Biochemist: The target is a NUDIX domain-containing protein from Sulfobacillus.

Target sequence: MKPPVAKGTIQCPDLSGRLGTYDAKEVRFRPAAYGLLVRNGQLLMARSRFTGLWDFPGGGVEPFELLPEGMAREFQEETGLNVAVGSLLHVADGFIAMFGHPFHSLRFYYRCQLTDTSSDQLVHDPGEVTELRWWPLDEAPVYAMHSSDRDALNHLQATLS

Starting binder: MSSVREEIEILIDALEHHSKVSDEEKEKIEDAKEFLDQGPSEDELREIRKFLRDNFFFPYFFR

Modelled complex:
Amino acid sequence: MKPPVAKGTIQCPDLSGRLGTYDAKEVRFRPAAYGLLVRNGQLLMARSRFTGLWDFPGGGVEPFELLPEGMAREFQEETGLNVAVGSLLHVADGFIAMFGHPFHSLRFYYRCQLTDTSSDQLVHDPGEVTELRWWPLDEAPVYAMHSSDRDALNHLQATLS
Amino acid sequence: MSSVREEIEILIDALEHHSKVSDEEKEKIEDAKEFLDQGPSEDELREIRKFLRDNFFFPYFFR
Repeated sequence: MKPPVAKGTIQCPDLSGRLGTYDAKEVRFRPAAYGLLVRNGQLLMARSRFTGLWDFPGGGVEPFELLPEGMAREFQEETGLNVAVGSLLHVADGFIAMFGHPFHSLRFYYRCQLTDTSSDQLVHDPGEVTELRWWPLDEAPVYAMHSSDRDALNHLQATLS
Repeated sequence: MSSVREEIEILIDALEHHSKVSDEEKEKIEDAKEFLDQGPSEDELREIRKFLRDNFFFPYFFR
């Protein structure tokens, strides 16, 4: 087996998109799973306090969880809604620095559906999410989304056409 | 304004909206705010960011 190429530094954008230089040996993988929930032609999105961007509910998956399990748990914690996980729409990866620490982000995007059609009120984590909103699909805030989230939305829309 | 300072301010804002912040943690948050007002160096800002990240951001918002 060949030894890996000598490790040095990598360029990572921070949460504001500003590039910084980081020690490659400090990079840690962060797997995360997100849910695209469409109801009556509207997509549920959450606005991040940390970035000011709109993203999909979800978050980091624990080592003891399968991806769908972690997605549903984080989705419920962030929105108060219980979802069944459907098809995998998109996978993206990238480097991102969070408060000076570099991560190799692995993002898994799932279509999902409500498990209960009775009305549950939306509940959000006030520290992390400033707003939850149902967006008409043709009015999704694409210019206020990370590029990987836009790609996932494009894949969703392709499955609906 | 330094990007590190902006990150610290965002962390503090998120923590102040978090409903489970203890009295001890509120004191540490107030200490950080006072340090920001004293015009800390970039190295001091990076130490404050590391402290808040490791003791608050990772445990509360990022496992």

Structural biologist: All structures and binding effects here are computed, not measured.

Biochemist: In the binder's first helix, Leu11 rests on target Phe99 and Asp13 forms a salt bridge with target Arg49. The binder's own Arg49, in its third helix, packs against Phe99 and hydrogen-bonds to its backbone. How would binding shift with Leu11Met, Asp13Trp and Arg49Asn?

Structural biologist: It would probably weaken sharply. No reliable pose emerges. Losing both polar anchors may be responsible, but the mutations can't be separated.

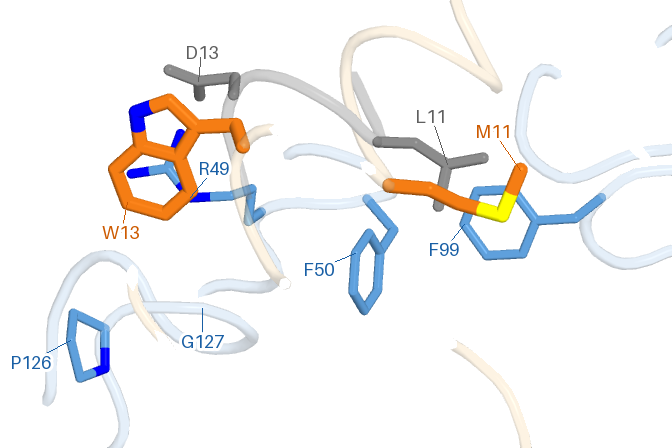
Asp13Trp and Leu11Met near target Arg49 and Phe99, with old side chains gray, new ones orange and target residues blue. These views use one predicted model apiece and draw its polar contacts as dashes; a bond that most other predictions lack is treated as absent in the text.

Biochemist: Binder Glu7 touches target Phe99 near Asp14, Phe58 contacts target His101 and Phe103, and Phe62, in the tail, meets target Arg30, Met98 and Phe103. After Glu7Ile, Phe58Met and Phe62Glu, how does the candidate compare?

Structural biologist: It is predicted to bind far worse, with no convincing placement. Removing two rings and putting a charge beside Met98 and Phe103 plausibly spoils nonpolar packing.

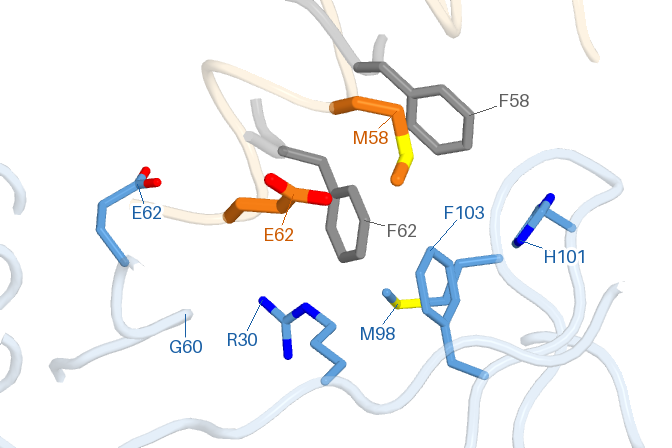
Phe62Glu and Phe58Met near target Arg30, Met98, His101 and Phe103.

Biochemist: Is the interaction likely to be reinforced by Phe62Met with Ser19Val, at a loop position lacking steady target contact?

Structural biologist: Yes, likely reinforced, and this becomes the parent sequence. Met62 keeps target Arg30, Met98 and Phe103, while Val19 stays unengaged. Flexible, nonpolar methionine may fit that patch better, though the contacts don't show which mutation helps.

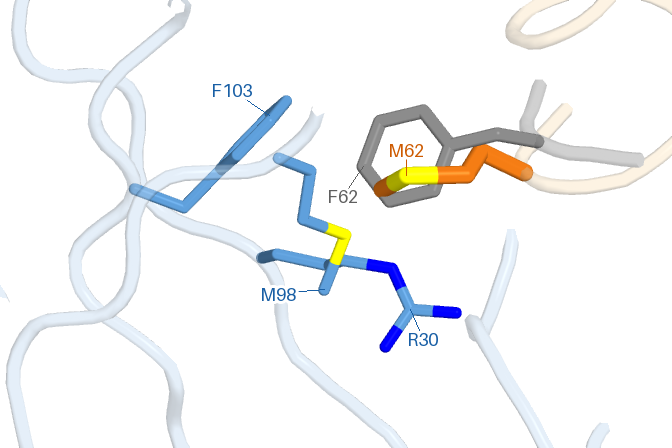
Phe62Met with target Arg30, Met98 and Phe103.

Biochemist: Binder His18, in the loop, packs against and hydrogen-bonds to target Asp125, while Phe61 lies on target Phe50, Gly127 and Glu128. What would His18Ser and Phe61Ile do, with Asp13Ala at the salt bridge?

Structural biologist: Binding would probably not shift, so the parent sequence stays. Ala13 only grazes target Arg49, and Ile61 loses Gly127. Ser18 keeps the hydrogen bond, however, and binder Val19 now packs on Asp125 and bonds to it through the backbone. Gains and losses may cancel.

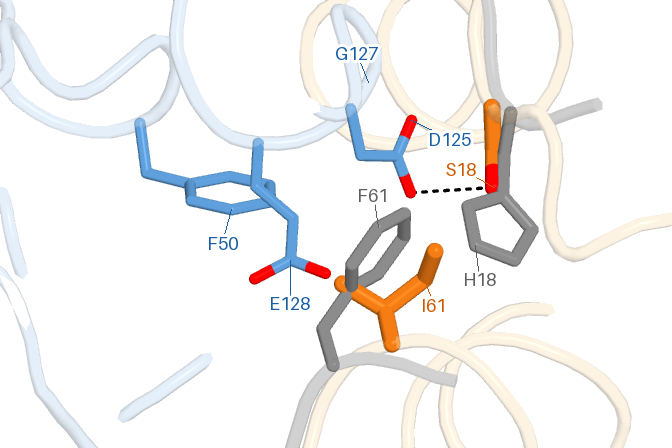
Phe61Ile and His18Ser near target Phe50, Asp125, Gly127 and Glu128.

Biochemist: Like binder Arg49, Arg53 hydrogen-bonds to the backbone of target Phe99, and it packs against Phe99 and His101. How does a candidate with Arg49Ser and Arg53Tyr compare?

Structural biologist: Its predicted binding is much worse, and the pose is uncertain. Arginine combines long reach with hydrogen-bond donors, so replacing both probably releases the grip on that target loop.

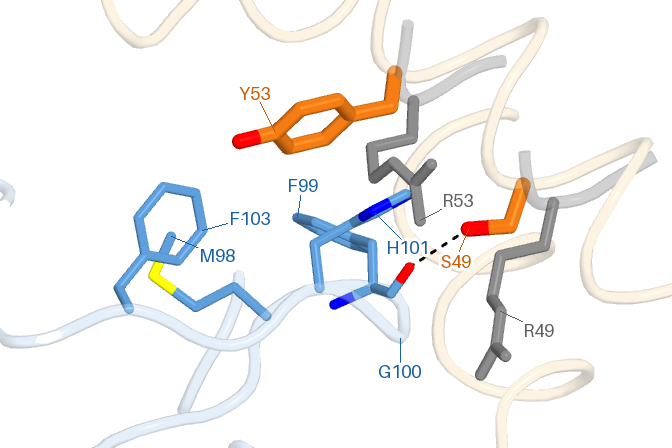
Arg53Tyr and Arg49Ser near target Phe99, Gly100 and His101.

Biochemist: Binder Phe57, in the third helix, contacts target Phe50, Met98 and Phe99. Would Phe57Tyr reinforce the interaction, together with Glu7Asp beside Phe99 and Phe61Ile beside Phe50?

Structural biologist: No, it is likely to be badly undermined. Asp7 keeps Phe99 and binder Ile10 gains it, but Tyr57 loses Met98 and Ile61 loses Gly127. A hydroxyl may be unwelcome in these nonpolar surroundings, particularly with the neighbouring ring gone.

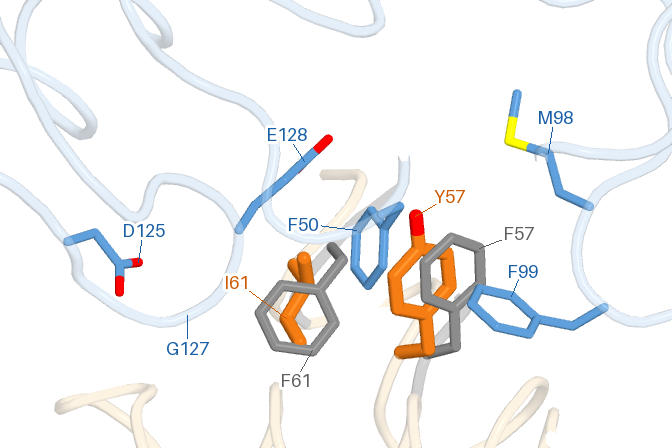
Phe57Tyr and Phe61Ile near target Phe50, Met98, Phe99 and Gly127.

Biochemist: Binder Ser3 brushes target Arg18, while Ala14 and Phe61 both sit against target Phe50. How would binding respond to Ser3Thr, Ala14Leu and Phe61Leu?

Structural biologist: It would likely drop steeply, and no dependable complex appears. Leucine may be too bulky where alanine fits, and may cover less than the ring at 61.

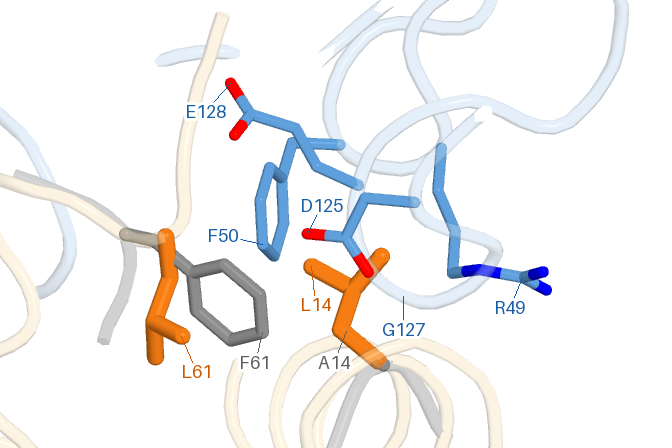
Ala14Leu and Phe61Leu, overlaid on the parent sequence's pose, near target Arg49 and Phe50.

Biochemist: Binder Glu7 still lies on target Phe99 near the like-charged Asp14, and His18 on target Asp125. How does the pair Glu7Asp and His18Ser compare?

Structural biologist: It is predicted to bind better and becomes the parent sequence. Asp7 retains Phe99 without the close approach to Asp14, and binder Ile10 reaches Phe99 too. Ser18 holds its hydrogen bond, and Val19 again engages Asp125. The shorter side chains probably ease repulsion and let the loop settle closer.

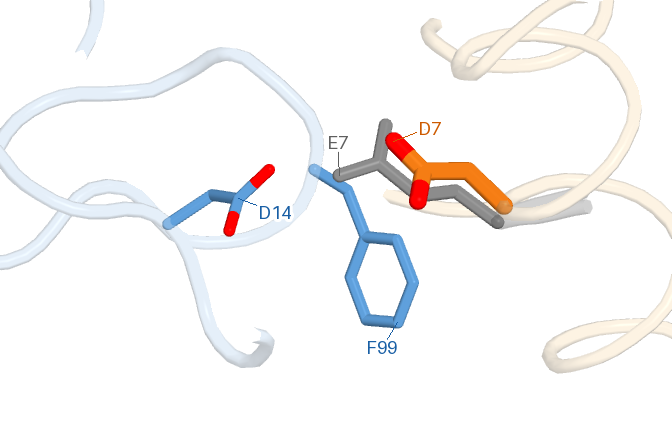
Glu7Asp with target Asp14 and Phe99.

Biochemist: Are Leu11Ile, against target Phe99, and Phe58Met, against target His101 and Phe103, likely to reinforce the interaction?

Structural biologist: No, they likely undermine it. Ile11 keeps Phe99, but Met58 touches only Phe103, and binder Arg63 loses a salt bridge to target Glu128. Phenylalanine's shape may be needed to span both target rings.

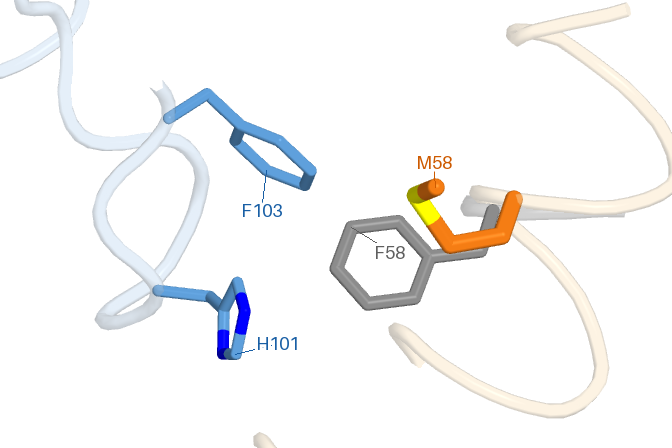
Phe58Met with target His101 and Phe103.

Biochemist: Binder Ile10 touches target Phe50 and Phe99, and Lys20, in the loop, packs on target Asp125 and pairs with Glu128. What would Ile10Phe and Lys20Leu do, with Phe58Asn beside His101 and Phe103?

Structural biologist: Binding would probably weaken greatly, with no trustworthy pose. Leucine can't form the salt bridge, asparagine offers little nonpolar surface, and a ring at 10 could crowd the target. Any of these might contribute.

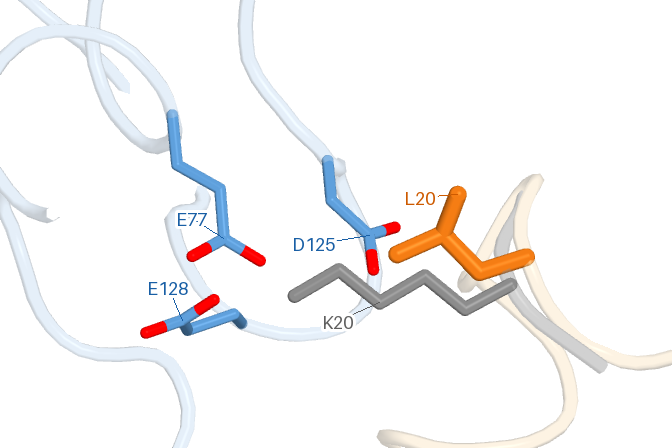
Lys20Leu, overlaid on the parent sequence's pose, with target Glu77, Asp125 and Glu128.

Biochemist: Binder Ser18 bonds to target Asp125, Arg53 to the Phe99 backbone, and Phe58 spans His101 and Phe103. How do Ser18Asn, Arg53Tyr and Phe58Trp fare?

Structural biologist: Far worse than the parent sequence, by prediction. Asn18 merely skims target Gly127, and binder Val19 and Lys20 leave Asp125. Tyr53 keeps its packing but not the hydrogen bond, and Trp58 loses His101. Extra bulk seems no substitute for those specific contacts.

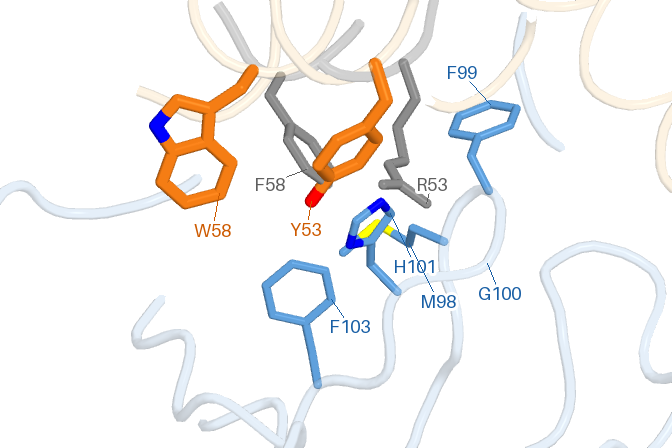
Arg53Tyr and Phe58Trp near target Phe99, His101 and Phe103.

Biochemist: Would Ser18Ile, at the Asp125 hydrogen bond, reinforce the interaction when paired with Tyr60His, at a third-helix position just grazing target Glu128?

Structural biologist: No, it would likely suffer heavily. Neither new residue makes steady contact, and binder Val19 and Lys20 again let go of Asp125. Isoleucine's side chain can't hydrogen-bond, which suggests the serine hydroxyl helps secure the whole loop.

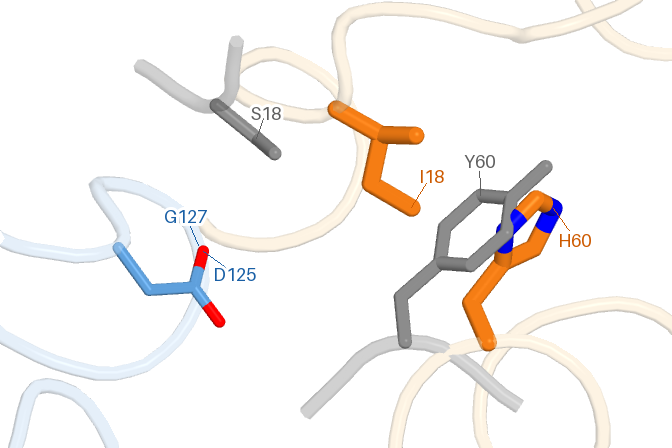
Ser18Ile and Tyr60His with target Asp125 and Gly127.

Biochemist: Binder Asp7, Arg53 and Phe57 all touch target Phe99. How would binding shift with Asp7Thr, Arg53Lys and Phe57His?

Structural biologist: It would likely fall a long way, and the placement becomes unreliable. Lysine keeps the charge but perhaps not arginine's hydrogen-bond geometry, and histidine is more polar than phenylalanine, so the enclosure around Phe99 may loosen.

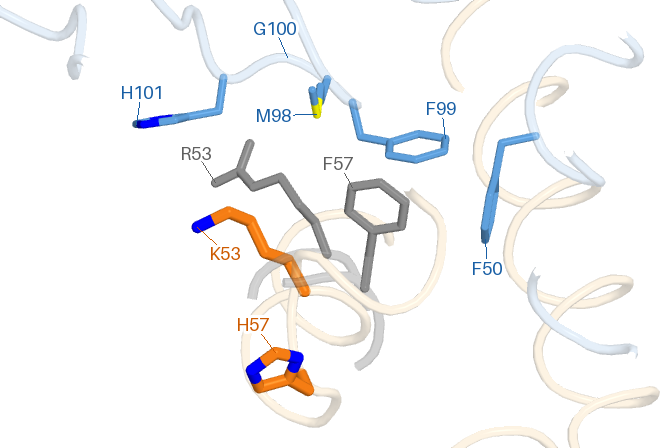
Arg53Lys and Phe57His, overlaid on the parent sequence's pose, near target Phe50, Phe99 and His101.

Biochemist: Binder Ser3 and Tyr60 only brush target Arg18 and Glu128, respectively, while Leu11 rests on Phe99. How does a candidate with Ser3Pro, Leu11Met and Tyr60Lys compare?

Structural biologist: It is expected to bind better, and becomes the parent sequence. Pro3 packs on Arg18, Met11 keeps Phe99, and Lys60 has no steady partner. Binder His17 gains a backbone-to-backbone hydrogen bond with target Gly127. These gains may outweigh the lapsed contacts of binder Lys20 with Asp125, Phe57 with Met98 and Arg63 with Glu128. Met11 also appeared in the first candidate, so it probably wasn't the trouble there.

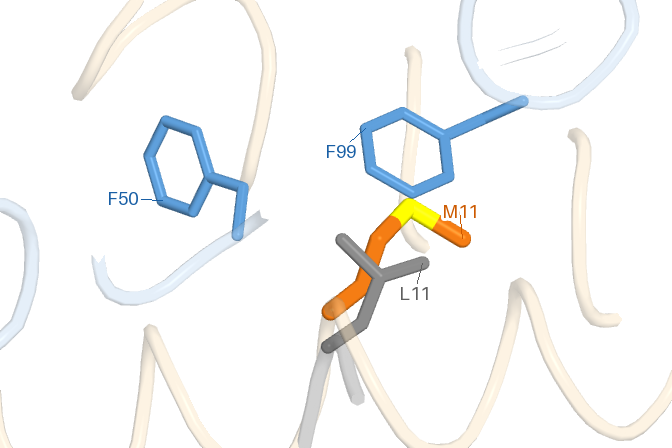
Leu11Met with target Phe50 and Phe99.

Biochemist: Besides that bond, binder His17 packs on target Arg49. Pro3 sits on target Arg18, and Val19 on Asp125. Are Pro3Lys, His17Ala and Val19Lys likely to reinforce things?

Structural biologist: No, binding is likely undermined. Lys3 pairs with target Asp14, and Lys19 reaches His124 and Pro126 while keeping the Asp125 backbone bond. But Ala17 makes only glancing contacts, binder Asp13 trades its salt bridge for a backbone hydrogen bond, and Phe61 leaves target Phe50. The new contacts apparently don't repay those losses.

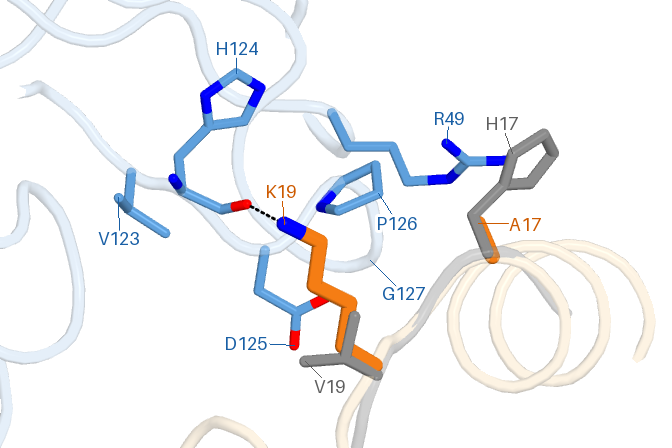
His17Ala and Val19Lys near target Arg49, His124, Asp125 and Pro126.

Biochemist: What would Pro3Asp do at the target Arg18 contact, with Phe61Ile against target Phe50, Gly127 and Glu128?

Structural biologist: Binding would probably weaken markedly. Asp3 forms a salt bridge with Arg18 but sits near negatively charged target Asp14, and Ile61 again misses Gly127. Repulsion and reduced coverage could both matter, although Ile61 did appear in a candidate that held level.

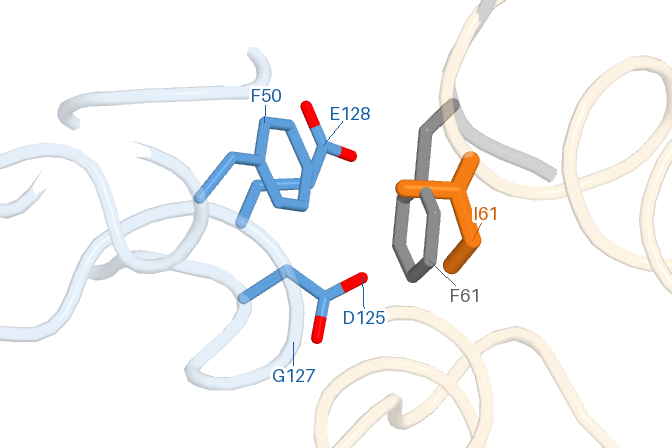
Phe61Ile with target Phe50, Asp125, Gly127 and Glu128.

Biochemist: With binder Pro3 on target Arg18, and Asp7 and Met11 on Phe99, how do Pro3Arg, Asp7Met and Met11Trp compare?

Structural biologist: Predicted binding is far worse, with no settled pose. Arginine may repel Arg18, and the two larger side chains may crowd Phe99.

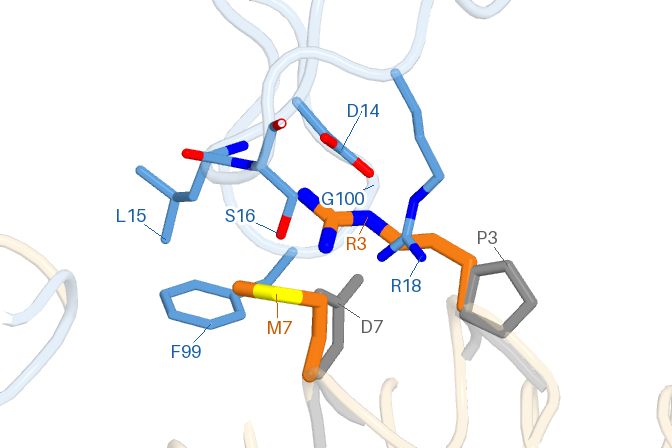
Pro3Arg and Asp7Met, overlaid on the parent sequence's pose, near target Asp14, Arg18 and Phe99.

Biochemist: Which design comes out best overall?

Structural biologist: The one carrying Ser3Pro, Glu7Asp, Leu11Met, His18Ser, Ser19Val, Tyr60Lys and Phe62Met. It has a confidently modelled interface and is predicted to bind far better than the starting binder.

Final sequence: MSPVREDIEIMIDALEHSVKVSDEEKEKIEDAKEFLDQGPSEDELREIRKFLRDNFFFPKFMR

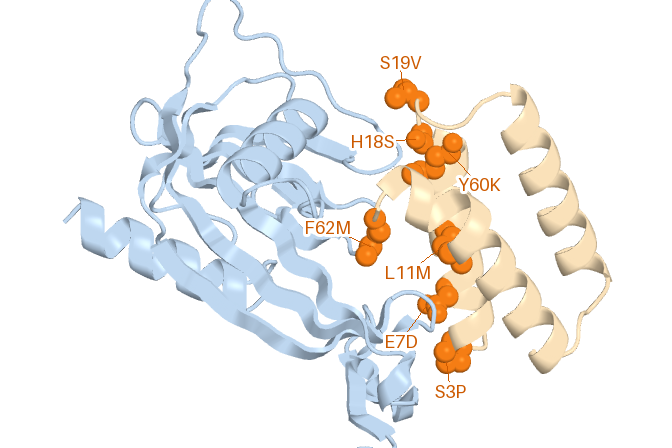
The final complex, with the target pale blue, the binder pale orange and side chains that differ from the start as orange spheres.

Biochemist: What does this target want from a binder?

Structural biologist: The predictions favor a nonpolar core around target Phe50 and Phe99, made from binder Ile10, Met11, a small Ala14, and phenylalanines at 57 and 61. Binder Phe58 and Met62 extend it across target Met98 and Phe103, while arginines at 49 and 53 hold the Phe99 backbone.

At the edges, they favor binder Pro3 and Glu6 against target Arg18, a short Asp7 beside Phe99, and Asp13 and His17 against target Arg49. A small hydroxyl at binder 18, followed by Val19, suits target Asp125, and binder Lys20 and Arg63 pair with target Glu128 and Glu62, respectively.

They disfavor replacing the two arginines, changing the rings at 57 and 58, adding bulk at 10 or 14, and putting charge at 3 or 62. Since every candidate combines mutations, these preferences for individual positions remain inferences.